The starting design was a 125-residue nanobody modelled against the phosphocarrier protein HPr from an unclassified Planctomycetota bacterium. It sat on a mostly helical face of the target and made nearly all its contacts through CDR3. Every structure here was computed, and every outcome was inferred from those structures rather than measured.

Target sequence: MEAKAVVQSAQGLHVRPARIVWENARRFDAEIRIRKGHRDFDVKSIFDIMELDAAKGTELTVRARGADAKKAVNVLVGLIGTDLDAVP

Starting nanobody: QVQLQESGGGLVQPGGSLRLSCAASGFTISDYAMGWFRQAPGKEREFVAASNFSSGSTNYADSVKGRFTISTDNAKNTVYLQMNSLNSGDTAVYYCAANPGGFVKDTKPIFYLYWGQGTQVTVSS

Residues are numbered sequentially along each chain, not by an antibody scheme. Along one target helix, the nanobody's Ile110 lay against Arg19, Ile20 and Glu23, Phe111 against Glu23 and Arg27, and Phe103 against Arg27 and the loop residue Phe28 just beyond. The nanobody's Asp106 formed a salt bridge with that same Arg27. Toward the target's C-terminus, Pro100 rested on Val75, the Gly101 backbone hydrogen-bonded to Lys71, Leu113 touched Leu79 and Val87, and the framework residue Trp115 met Pro88. All the changes below were in the nanobody's CDR3, and each variant was compared with the working design, meaning the best one up to that point.

The first variant changed Tyr112 to Asn and Leu113 to Arg. The tyrosine had only grazed the target's Val87, while the leucine had rested on Leu79 and Val87. By the model, this variant was much less likely to bind. It had no reliable placement on the target. A charged arginine would be a poor match for that greasy patch, though the loss of the tyrosine ring may also have mattered.

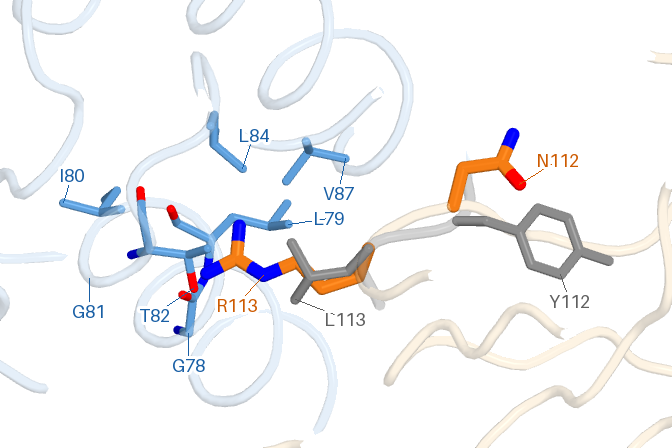
Tyr112 to Asn and Leu113 to Arg laid onto the earlier pose near the target's Leu79, Leu84 and Val87, with old side chains gray, new ones orange and target residues blue. Throughout, dashed lines are the polar contacts of just the one model drawn; the description keeps to bonds found in a majority of the models.

Next, Lys108, which had no steady contact with the target, was changed to Arg. This was predicted to be beneficial, and Arg108 was carried into the working design. The arginine formed a salt bridge with the target's Glu23, while also coming close to the like-charged Arg19. Its longer reach and broad guanidinium group probably made the glutamate easier to engage, enough to outweigh any repulsion.

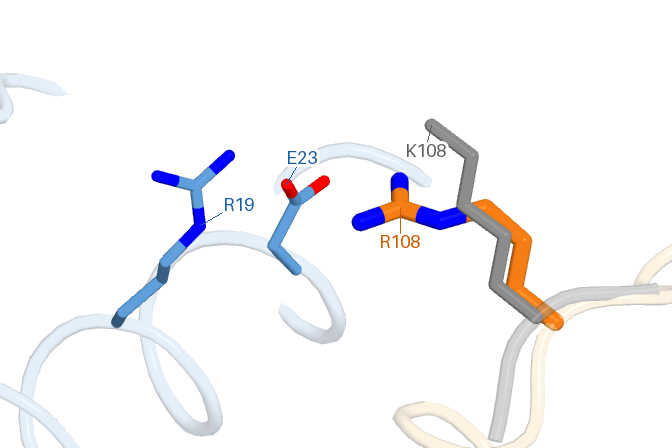
Lys108 to Arg, with the target's Arg19 and Glu23.

Asp106 to Ser was then combined with Phe111 to Leu. The aspartate had both leaned on the target's Arg27 and paired with its charge, and in the working design the phenylalanine covered Glu23, Asn24 and Arg27. Predicted affinity was far lower. The model could not settle on a pose, perhaps because two partners of Arg27 had been altered at once.

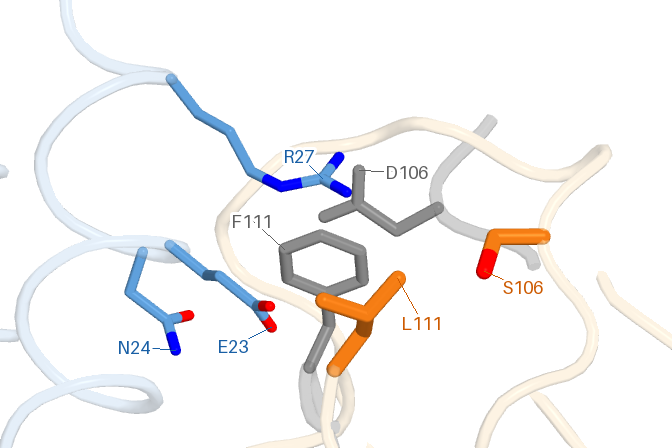
Asp106 to Ser and Phe111 to Leu, with the target's Glu23, Asn24 and Arg27.

Another variant changed Pro100 to Ala and Asp106 to Tyr, replacing the residue on the target's Val75 and the one salt-bridged to Arg27. The pair was predicted to be strongly deleterious, and no trustworthy complex emerged. Alanine offers less surface and less backbone restraint than proline, and tyrosine has no negative charge for the arginine. Either could have been responsible.

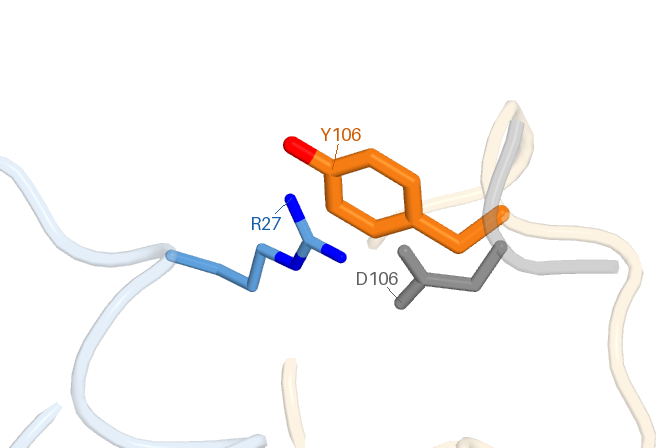
Asp106 to Tyr, one of the variant's two changes, with the target's Arg27.

Phe111 to Leu was also tried alone, again replacing the ring over the target's Glu23, Asn24 and Arg27. The model rated it less likely to bind. Leucine kept the first two contacts but lost Arg27, which suggested that the flat ring's reach toward the arginine was useful. The drop was milder than when Asp106 to Ser came with it, so the serine had probably added a cost of its own.

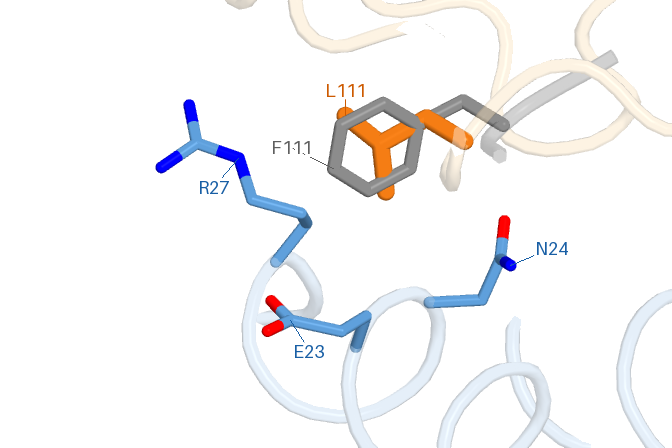
Phe111 to Leu, with the target's Glu23, Asn24 and Arg27.

Changing Asp106 to Glu lengthened the side chain that paired with the target's Arg27 by one carbon, while keeping its charge. Predicted affinity was lower. The glutamate only brushed Arg27, and the salt bridge was gone. Negative charge alone was apparently not enough here, and the shorter aspartate seemed to put the carboxylate where the arginine could use it.

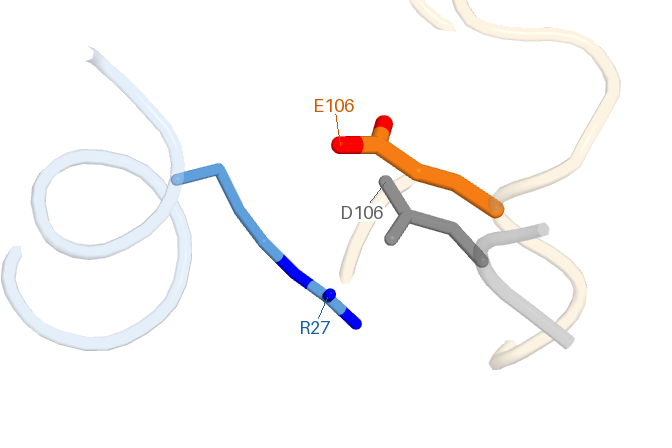
Asp106 to Glu, with the target's Arg27.

Phe103, which lay against the target's Arg27 and Phe28, was then changed to Gln. That made the design far less likely to bind in the model, which found no convincing way to dock it. An aromatic ring can pack against both another ring and the flat end of an arginine, and a flexible polar amide was probably a poor substitute in both roles.

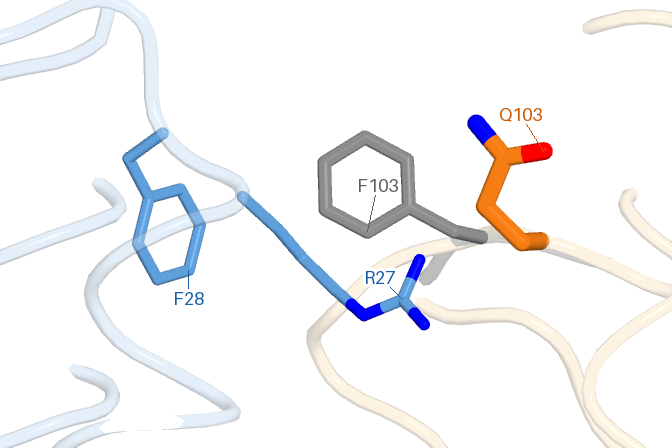
Phe103 to Gln, with the target's Arg27 and Phe28.

Arg108 to Gly removed the side chain that bridged to the target's Glu23 and sat near Arg19. The predicted effect was severely deleterious, leaving the binding pose uncertain. Any relief from repulsion by Arg19 seemed to count for less than the lost salt bridge, and glycine may also have loosened the loop.

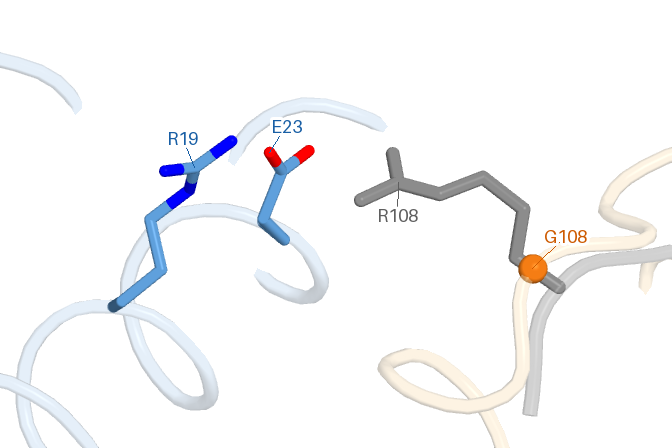
Arg108 to Gly, with the target's Arg19 and Glu23.

The following variant changed Asn99 to Asp and Pro109 to Leu, two positions with no consistent target contact. Predicted affinity was much higher, and both changes joined Arg108 in the working design. Asp99 formed a salt bridge with the target's Arg27, giving it a second acidic partner alongside Asp106, whereas Leu109 still made no steady contact. The new charge pair was the most visible explanation, since aspartate adds a charge with almost no change in shape. However, replacing a proline can alter how a loop sits, and neither change was tested alone.

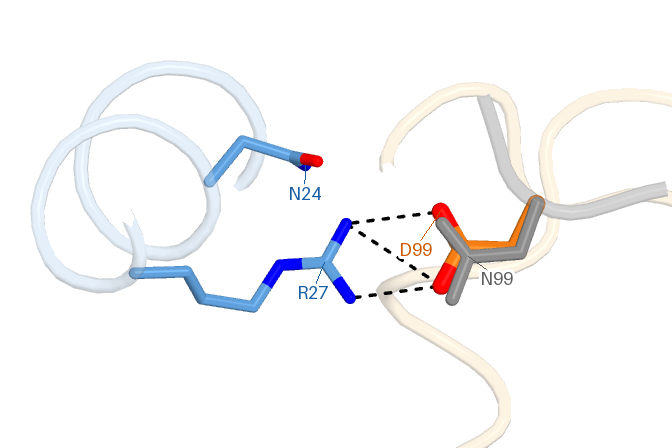
Asn99 to Asp, one of the variant's two changes, with the target's Asn24 and Arg27.

On that background, Ile110 was changed to His. The isoleucine had nestled among the target's Arg19, Ile20 and Glu23. According to the model, binding became much less likely. Histidine touched Glu23 and hydrogen-bonded to it but lost the other two contacts, and the nanobody's Arg108 lost both its salt bridge to Glu23 and its closeness to Arg19. One new hydrogen bond appeared to be a poor trade for nonpolar packing and a neighbor's charge pair.

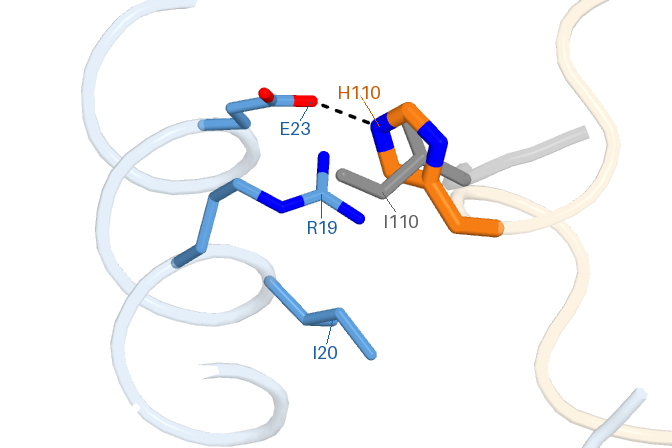
Ile110 to His, with the target's Arg19, Ile20 and Glu23.

Arg108 to Gly was then paired with Ile110 to Met, altering both the salt bridge to the target's Glu23 and the packing on Arg19, Ile20 and Glu23. This combination was predicted to be deleterious. Glycine had no steady contact and methionine touched only Glu23, although the nanobody's Asp106 regained packing against Arg27. The unbranched methionine seemed not to fill the isoleucine's place. A pose survived this time despite Gly108, possibly helped by the Asp99 and Leu109 background.

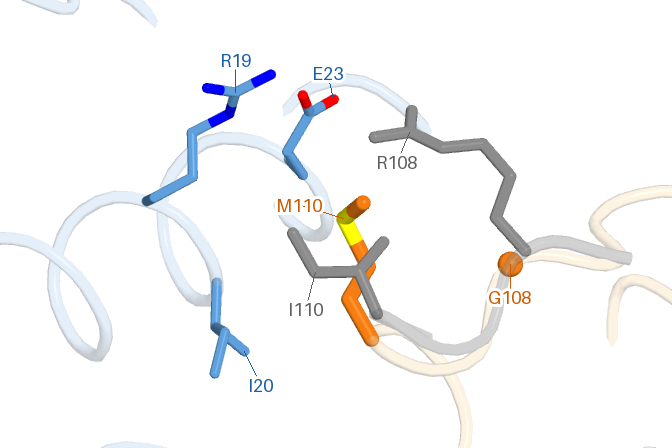
Arg108 to Gly and Ile110 to Met, with the target's Arg19, Ile20 and Glu23.

Phe111 to Trp put a larger ring system where the phenylalanine had covered the target's Glu23, Asn24 and Arg27. Predicted affinity fell sharply, and the model gave no dependable arrangement of the two proteins. The indole may have been too bulky for the space against the helix, so being aromatic was evidently not sufficient.

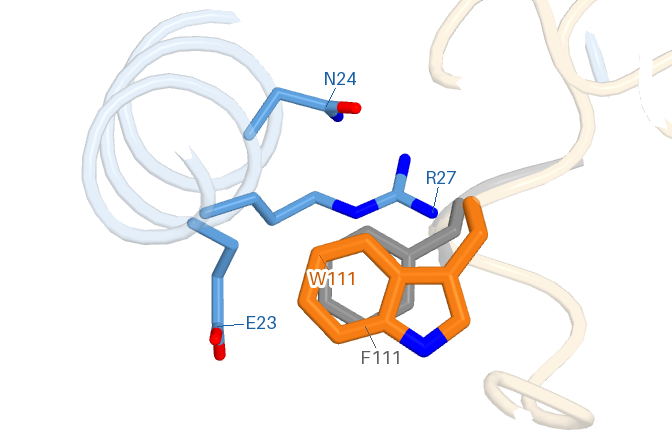
Phe111 to Trp, with the target's Glu23, Asn24 and Arg27.

Phe111 to Tyr came together with Leu113 to Met. The phenylalanine had the same three partners as before, and the leucine by now rested on the target's Leu79 and Thr82. This variant was less likely to bind, by the model. Tyrosine kept all three contacts, methionine kept Leu79 but exchanged Thr82 for Ile20, and the nanobody's Ile110 lost touch with Arg19. The packing may have shifted a little, but the contacts did not clearly explain the drop or show which change caused it.

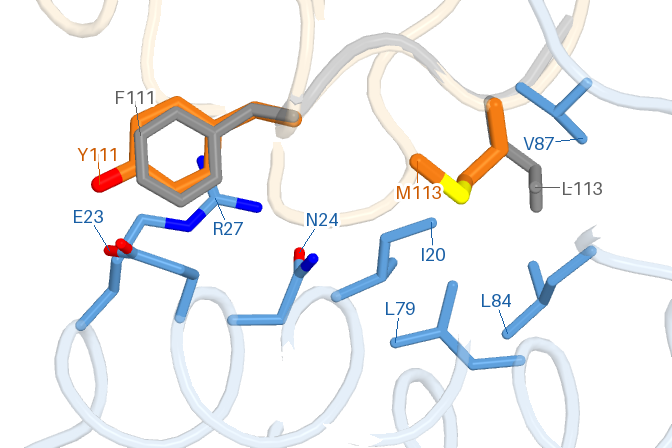
Phe111 to Tyr and Leu113 to Met, with the target's Ile20, Glu23, Asn24, Arg27 and Leu79.

A further variant combined Arg108 to Gly with Ile110 to His, again replacing the salt-bridge partner of the target's Glu23 and the side chain set among Arg19, Ile20 and Glu23. It was predicted to be highly deleterious. Glycine made no lasting contact, histidine packed on and hydrogen-bonded to Glu23 only, and the nanobody's Asp106 again picked up packing on Arg27. Since the drop was larger than with Gly108 and Met110, position 110 appeared to tolerate a nonpolar side chain better than a polar ring.

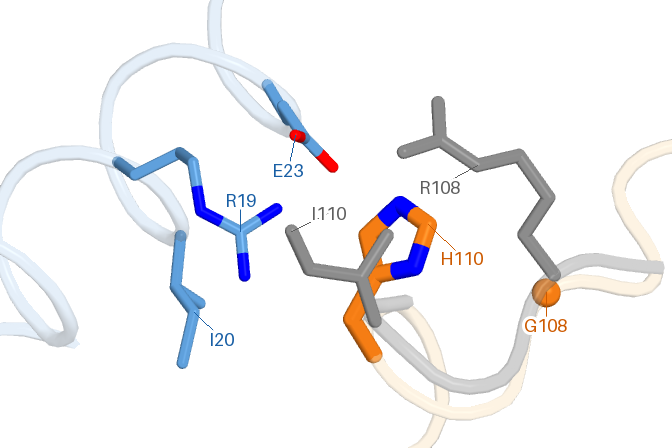
Arg108 to Gly and Ile110 to His, with the target's Arg19, Ile20 and Glu23.

Asp99, salt-bridged to the target's Arg27, was changed to Trp. The model's predicted affinity was far lower, with no well-defined pose. Asparagine had supported a pose here without any salt bridge, so the bulk of tryptophan was probably a problem on top of the lost charge.

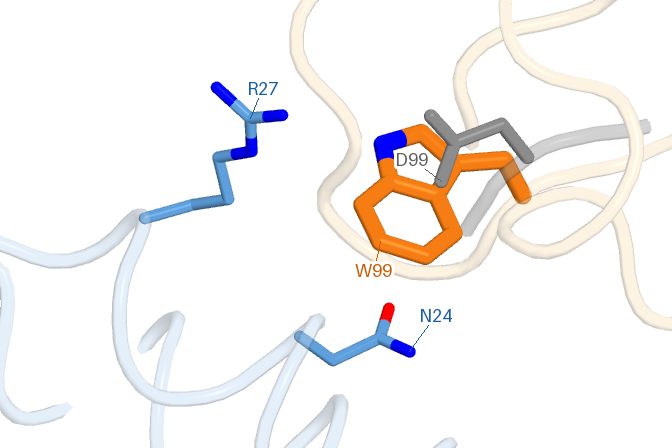
Asp99 to Trp, with the target's Asn24 and Arg27.

Arg108 to Lys was tried with Phe111 to Ile. The arginine had paired with the target's Glu23 near Arg19, and the phenylalanine had spanned Glu23, Asn24 and Arg27. Together the changes left the design much less likely to bind, by the model. Lysine did pack on Glu23 and form a salt bridge with it this time, but isoleucine lost Asn24, and the nanobody's Leu113 lost Thr82. Poorer coverage of the helix was a plausible cause, as with Leu111, although lysine had also done less well than arginine earlier and may have shared the blame.

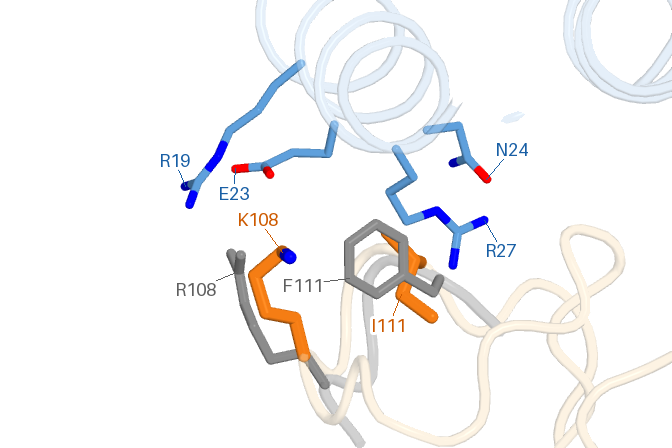
Arg108 to Lys and Phe111 to Ile, with the target's Arg19, Glu23, Asn24 and Arg27.

The best design overall therefore carried Asn99 to Asp, Lys108 to Arg and Pro109 to Leu. Its predicted affinity was much higher than that of the start, and its interface was modelled with confidence.

Final nanobody: QVQLQESGGGLVQPGGSLRLSCAASGFTISDYAMGWFRQAPGKEREFVAASNFSSGSTNYADSVKGRFTISTDNAKNTVYLQMNSLNSGDTAVYYCAADPGGFVKDTRLIFYLYWGQGTQVTVSS

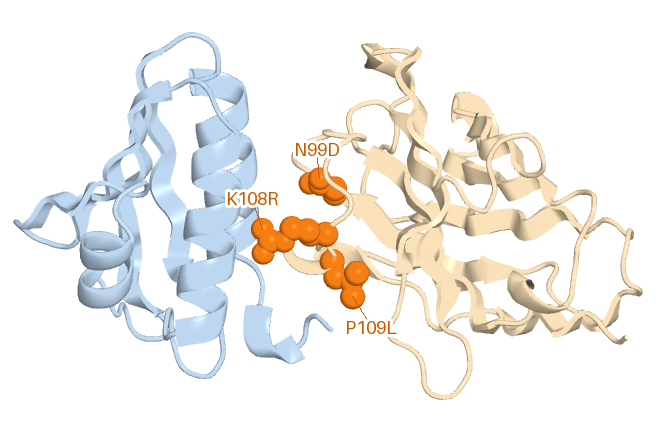
The whole final complex, with the target pale blue, the nanobody pale orange and the side chains that differ from the start as orange spheres.

For this target, the predictions favored a binder that surrounded Arg27 and paired a positive charge with Glu23. Around the target's Arg27, that meant short acidic side chains at nanobody positions 99 and 106 and phenylalanines at 103 and 111. Near Glu23, it meant arginine at 108 and the branched, nonpolar isoleucine at 110, which also reached Arg19 and Ile20. Leu109 came along with Asp99, and its own value remained unknown. The rest of the interface used Pro100 on the target's Val75, the Gly101 backbone on Lys71, Leu113 on Leu79 and Thr82, and Trp115 on Pro88, though none of those was changed in isolation.

The predictions argued against tryptophan at 99 or 111, an aliphatic replacement for the ring at 111, polar replacements at 103 or 110, glycine at 108, and lengthening or neutralizing Asp106. Both improvements came from changing positions that had no steady contact and brought a new salt bridge, while every variant that replaced an established contact was predicted to bind less well.